Mutations in a minibinder against a cupin type-2 domain-containing protein

The target is a cupin type-2 domain-containing protein, or possibly one domain of it. Its site consists mainly of strands and loops that mix hydrophobic, histidine and charged side chains. All complexes here are models, and the binding outcomes are predicted from them rather than measured.

Target sequence: MSKNDAPANDSVTFAVSHPDPADFKRDGLRPFFEYRDLGIRAATAGKANAHVIRARPGEPSHGGWHRHALDFQMVYVLKGWVKFAYEGVGEVLLQAGSCVHQPPGIRHVEIAHSDDLEMLEITLPADFPTEGAEAPAGD

Starting 67-residue binder: SREFEEALQLAVDYLGEDGKFKVLSEFVYLDEEGRRELVAEAYGKLSPEELEKVYRAFEEILRRYNV

Co-folded model of the target and the binder:
Amino acid sequence: MSKNDAPANDSVTFAVSHPDPADFKRDGLRPFFEYRDLGIRAATAGKANAHVIRARPGEPSHGGWHRHALDFQMVYVLKGWVKFAYEGVGEVLLQAGSCVHQPPGIRHVEIAHSDDLEMLEITLPADFPTEGAEAPAGD
Amino acid sequence: SREFEEALQLAVDYLGEDGKFKVLSEFVYLDEEGRRELVAEAYGKLSPEELEKVYRAFEEILRRYNV
């Protein structure tokens, strides 16, 4: 059955997501990543979102700097590694077990990743604007 | 949602996956007016209703997916 029965705004539902390779989709911004929805957006009525991000093997990183207008964002690496660059910080290598909190509005870019990368992303709220940004000045 | 998935499939059917991602790579840097112009130009033979669906789906990508 469809999930189109709307819960009350204060109503959250129980949800479980089990891993299934067929759940990964190319529905995002980046051609080199696929996303597995975890049902959190629906279960929390939009208060939070979570998905697992997986690299597509053989797809090199490319893209521009971005920023998000959100309240909370974290990334936790489950497998492999990813390198990001952040304004005011520089490059940060994240390996399995690493976690980063990305403050609201921080400009960042994905530099490189392993072919086997998997990472969990959690955001609040579930919908938030993403805008392209200029690379920060050198230092 | 089913509407989001259908709109993405429209975009893929029209320009392919590579074409969709090329448009998205420009889309993210534009304001609302520029985004609408970009979609209308890139997907020019789609009906106005279909263009709006593609536009909304691209906006949803920017609201839901990225790292």

The binder's helices meet the target loop from R26 to P31 and the stretch beginning at D127, while its tail, residues 64 to 67, reaches the strands. Each mutant is made from and compared with the parent sequence, the best design up to that point.

The first mutant combines F21Y and Y65K. Binder F21 rests on target L29, R30 and P31, and binder Y65 on target D27, G28 and Y35. The pair appears beneficial to predicted binding and is carried forward. Y21 keeps its packing and hydrogen-bonds to the target R26 backbone. K65 forms a salt bridge with target D27, and its backbone bonds to target L29 and Y35. Either set of polar contacts could explain the gain.

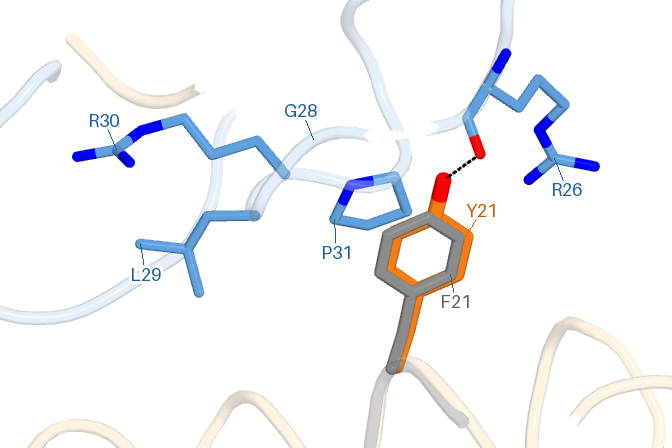
F21Y beside target R26 and G28 to P31, with the old side chain gray, the new one orange and target residues blue. Only one of the repeated predictions is pictured each time, with dashes for its possible hydrogen bonds; the discussion ignores those that don't recur across predictions.

Y21H and K65R replace the same two residues, which hold target R26 and D27. This mutant is predicted to be a weaker binder than the parent sequence. It cannot be placed reliably on the target, so no contacts explain the loss, although a ring and a positive charge are both conserved.

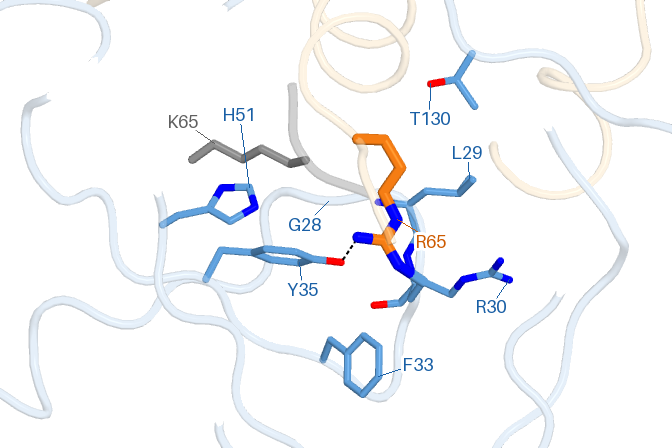
K65R with target G28 to R30, F33, Y35 and H51.

L62V shortens a side chain lying against target T130, and R64S removes an arginine that pairs with target D127 but sits near target R41. Predicted binding improves over the parent sequence, and both mutations are kept. V62 retains a backbone hydrogen bond to T130, S64 hydrogen-bonds to R41, and binder R63 takes over the D127 salt bridge. Relief of repulsion between arginines is a plausible cause, though R64S is not tested alone.

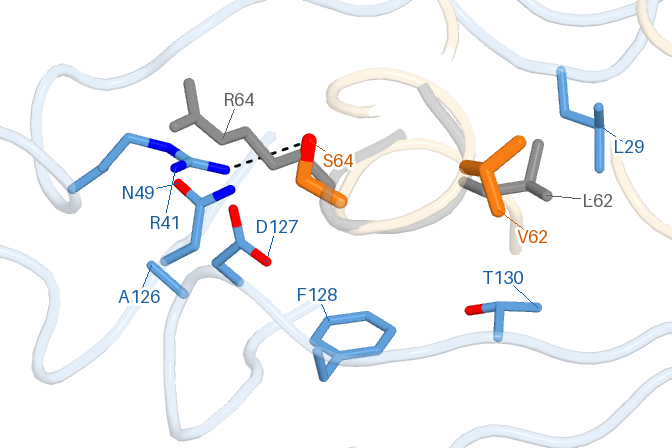
R64S and L62V with target R41, D127, F128 and T130.

V67A trims the binder's terminal valine, which contacts target F33, I53, M119 and E121. The mutation appears detrimental to predicted binding and is dropped. A67 makes only a backbone hydrogen bond to target R30, and binder R63 no longer packs against target D127. Lost hydrophobic contact may account for the cost in this background.

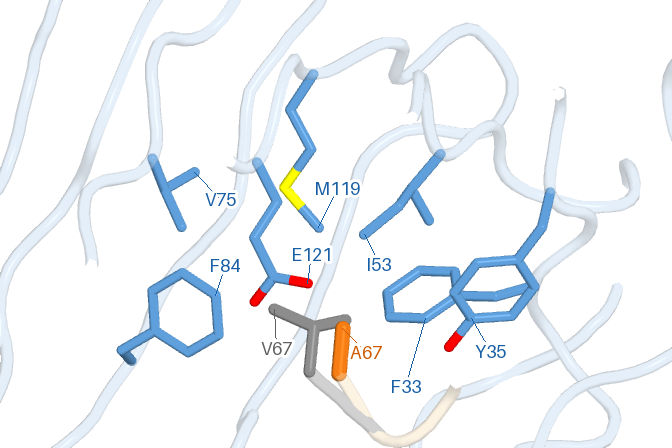
V67A among target F33, I53, M119 and E121.

Y29E and N66Y alter a tyrosine touching target G132 and an asparagine whose side chain hydrogen-bonds to target H68 and T130. This mutant is the stronger predicted binder and becomes the parent sequence. E29 has no lasting target contact, whereas Y66 lies against target L29, R30, H66 and T130 and hydrogen-bonds to target H66. The larger ring may fill this space better, but Y29E could also contribute.

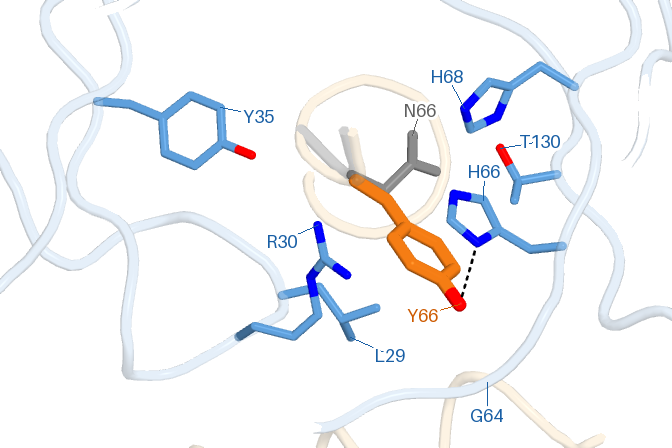
N66Y with target L29, R30, H66, H68 and T130.

E5R reverses a charge with no regular target partner, and L24F enlarges a leucine touching target L29. Predicted binding deteriorates sharply versus the parent sequence, and no dependable complex emerges. Phenylalanine may crowd the target loop, but its effect cannot be separated from the charge reversal.

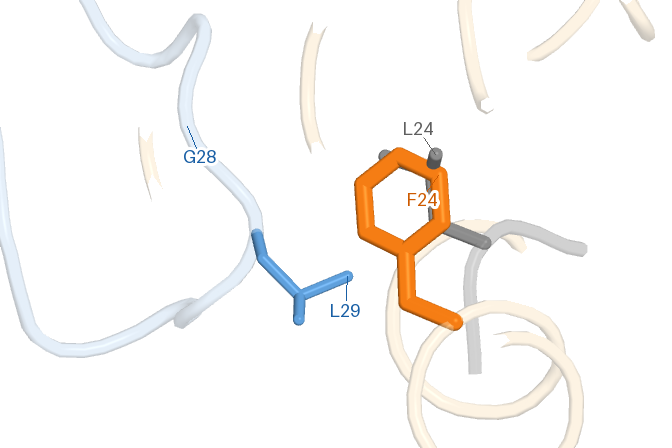
L24F beside target G28 and L29.

V62E and Y66M replace a valine that grazes target L29 and T130 and the ring lying against target R30 and H66. Together they appear highly detrimental to predicted binding. E62 only brushes target H68 and F128, while M66 contacts target L29, H66 and H68 but not T130. Losing the ring or adding an unpaired charge may outweigh new contacts elsewhere, including a salt bridge from binder E60 to target R41.

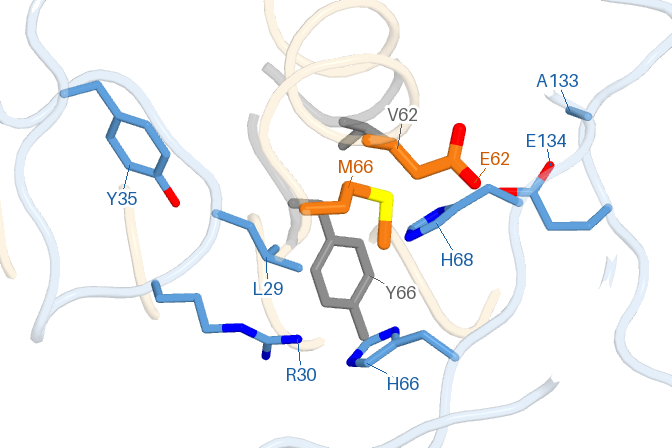
Y66M and V62E with target L29, R30, H66 and H68.

E3N removes a negative charge near target D5, and Y21R replaces the ring resting on target R26, L29, R30 and P31. The mutant is predicted to be a far weaker binder, with no well-defined placement. Since E3N should ease repulsion, loss of aromatic packing is the likelier cause.

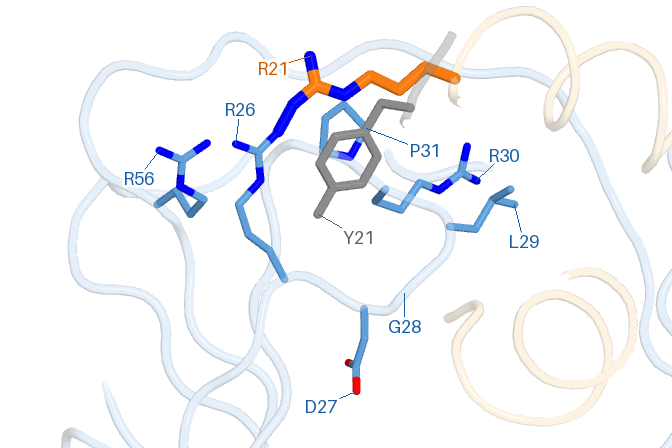
Y21R with target R26 to P31 and R56.

S64P and K65V change the binder's partners for target R41 and D27. Predicted binding falls steeply from that of the parent sequence, and the bound arrangement is uncertain. Neither new side chain can supply the old polar contact, and proline may also constrain the tail.

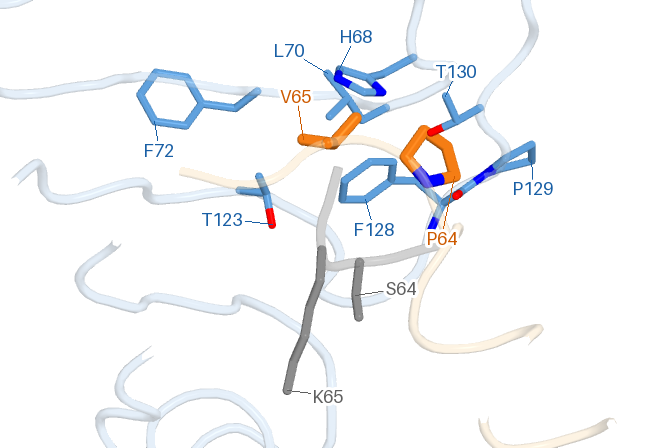
K65V and S64P laid onto the parent's pose, with target H68, L70, F72 and F128 to T130.

Y21R and V67A are next combined, changing the ring on the target's R26 to P31 loop and the valine against target F33, I53, M119 and E121. The combination appears very harmful to predicted binding and yields no trustworthy complex. It shares Y21R with an earlier large loss, which again suggests that the ring matters.

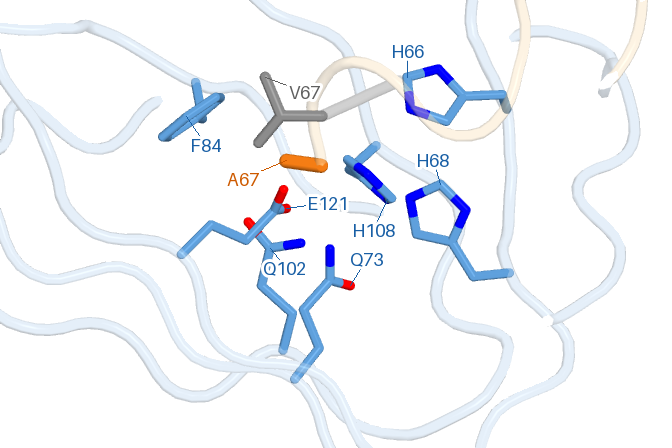
V67A with target H66, H68, F84, H108 and E121.

V67A is then made alone, trimming the same valine from target F33, I53, M119 and E121. This mutant is the stronger predicted binder and becomes the parent sequence. The A67 backbone hydrogen-bonds to target Y35, and the binder Y66 backbone gains a bond to target R30, although the Y66 bond to target H66 and the binder R63 salt bridge are lost. Only Y29E and N66Y distinguish this background from the one where V67A alone was unfavorable, so a small terminal residue may let the tail settle around the neighboring tyrosine. The result also implicates Y21R in the preceding loss.

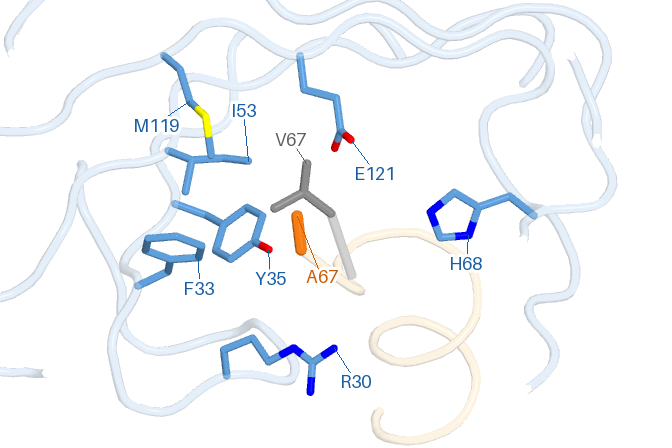
V67A with target R30, F33, Y35, I53 and H68.

E60Q and K65L neutralize the binder residues that form salt bridges with target R41 and D27, respectively. Predicted binding deteriorates greatly, and the mutant has no reliable position on the target. Lost charge pairing is a likely reason, though the share of each mutation is unknown.

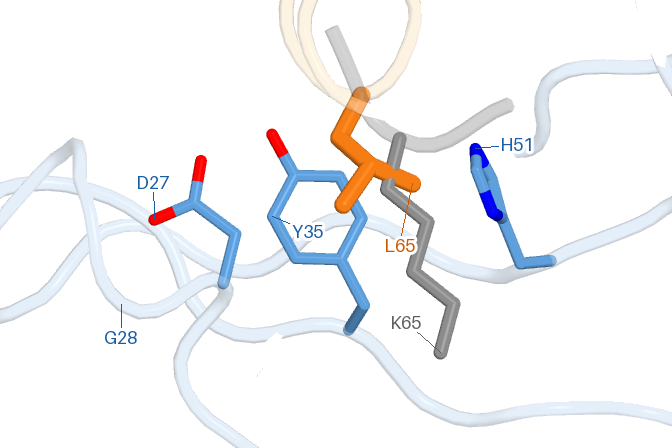
K65L beside target D27, G28, Y35 and H51.

E17A shortens a glutamate in the binder's second helix that lies against target R26. This single mutation appears severely detrimental to predicted binding, leaving the complex poorly defined. The glutamate may complement the arginine's charge, but its modest contact does not fully explain so large an effect.

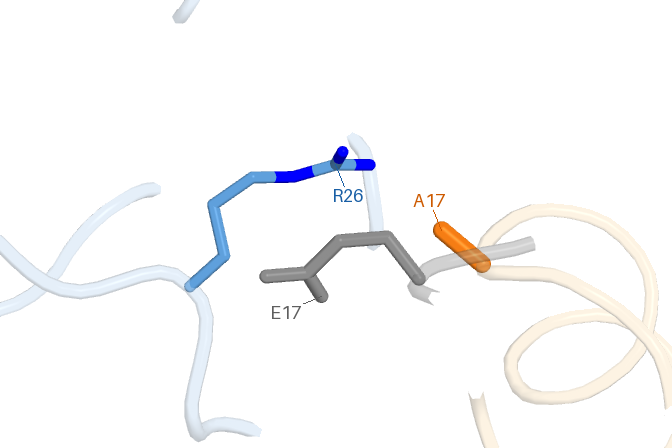
E17A beside target R26.

F4Y adds a hydroxyl to a ring touching target D27, and E60M replaces the glutamate paired with target R41. The mutant is predicted to be neither clearly stronger nor weaker, so the parent sequence stays. Y4 hydrogen-bonds to the D27 backbone, and M60 still lies against R41 without the salt bridge. The changes may offset each other, or both may matter little.

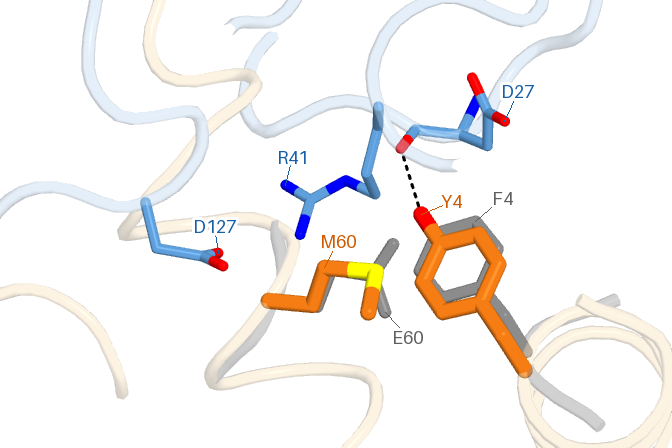
E60M and F4Y with target D27, R41 and D127.

Y21T and S64A change the tyrosine resting on target R26, L29, R30 and P31 and the serine that hydrogen-bonds to target R41. Predicted binding deteriorates markedly versus the parent sequence, and the mutant's placement is too uncertain to assign contacts. Threonine is probably too small to cover the loop as the ring does, and alanine has no hydroxyl to offer R41. Either mutation could be responsible.

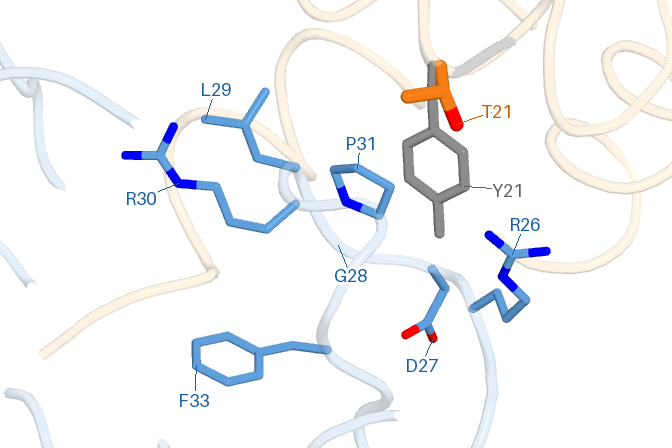
Y21T laid onto the parent's pose, with target R26 to P31 and F33.

E60D shortens the glutamate paired with target R41, and A67L enlarges the alanine whose backbone bonds to target Y35. The pair appears strongly detrimental to predicted binding. D60 keeps the salt bridge but lies near the like charge of target D127. L67 contacts target I53, F84, M119 and E121, while binder K65 loses its backbone bond to Y35. Repulsion, a displaced tail or both may outweigh the added packing.

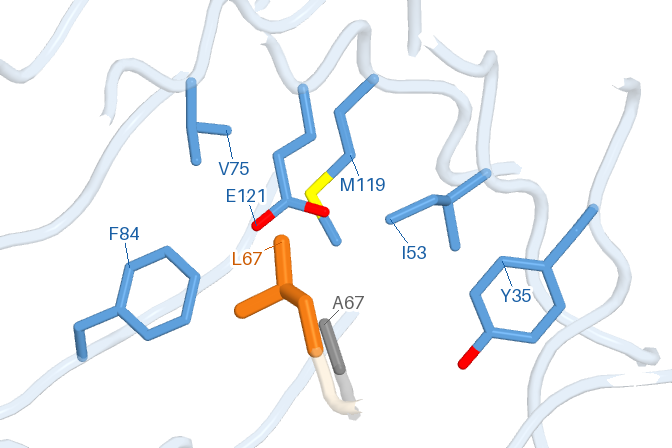
A67L among target Y35, I53, F84, M119 and E121.

E17S and S64Q replace the glutamate lying against target R26 and the serine bonded to target R41. This mutant is predicted to be a much weaker binder than the parent sequence, and its modeled complex is too unreliable to show why. Like alanine, serine at position 17 lacks the glutamate's length and charge, which may be enough to cause the loss, although glutamine could also be too long for position 64.

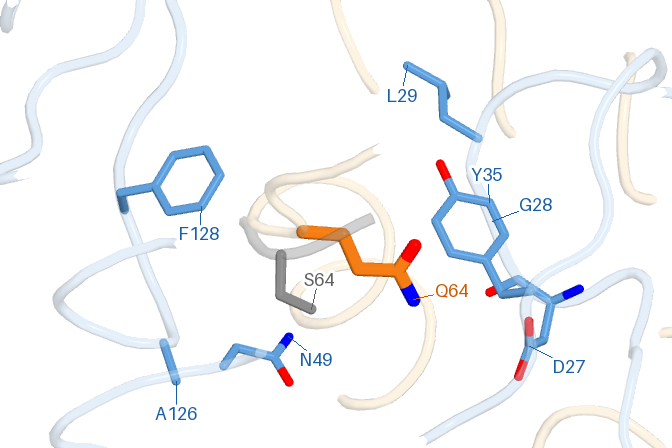
S64Q laid onto the parent's pose, with target D27 to L29, Y35, N49, A126 and F128.

The best design overall carries F21Y, Y29E, L62V, R64S, Y65K, N66Y and V67A. It is predicted to bind far better than the starting design, and its interface is modeled with confidence.

Final binder: SREFEEALQLAVDYLGEDGKYKVLSEFVELDEEGRRELVAEAYGKLSPEELEKVYRAFEEIVRSKYA

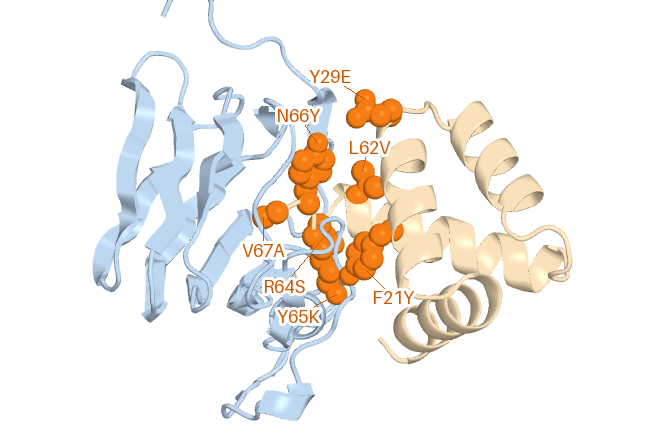
The whole final complex, with the target pale blue, the binder pale orange and the side chains that differ from the start as orange spheres.

The predictions favor a binder that holds the target's R26 to P31 loop with both its helices and its tail. Binder position 21 is best served by tyrosine, whose ring covers target L29, R30 and P31 while its hydroxyl reaches the R26 backbone. Glutamate is preferred at 17, beside target R26, and lysine at 65, paired with target D27. Binder F4, L8, K20 and I61 also contact this loop, and binder R63 holds target D127 and F128. In the tail, the models favor a small polar serine at 64 facing target R41, tyrosine at 66 against target H66 and H68, and alanine at 67, but only once Y29E and N66Y are present.

The predictions disfavor histidine, arginine or threonine at binder position 21, short neutral residues at 17, and arginine, valine or leucine at 65. Mutants with phenylalanine at 24, aspartate at 60, glutamate at 62, methionine at 66, leucine at 67 or a replacement for S64 also fare poorly. Most of these preferences rest on paired mutations, and only those at positions 17 and 67 are tested with single mutants.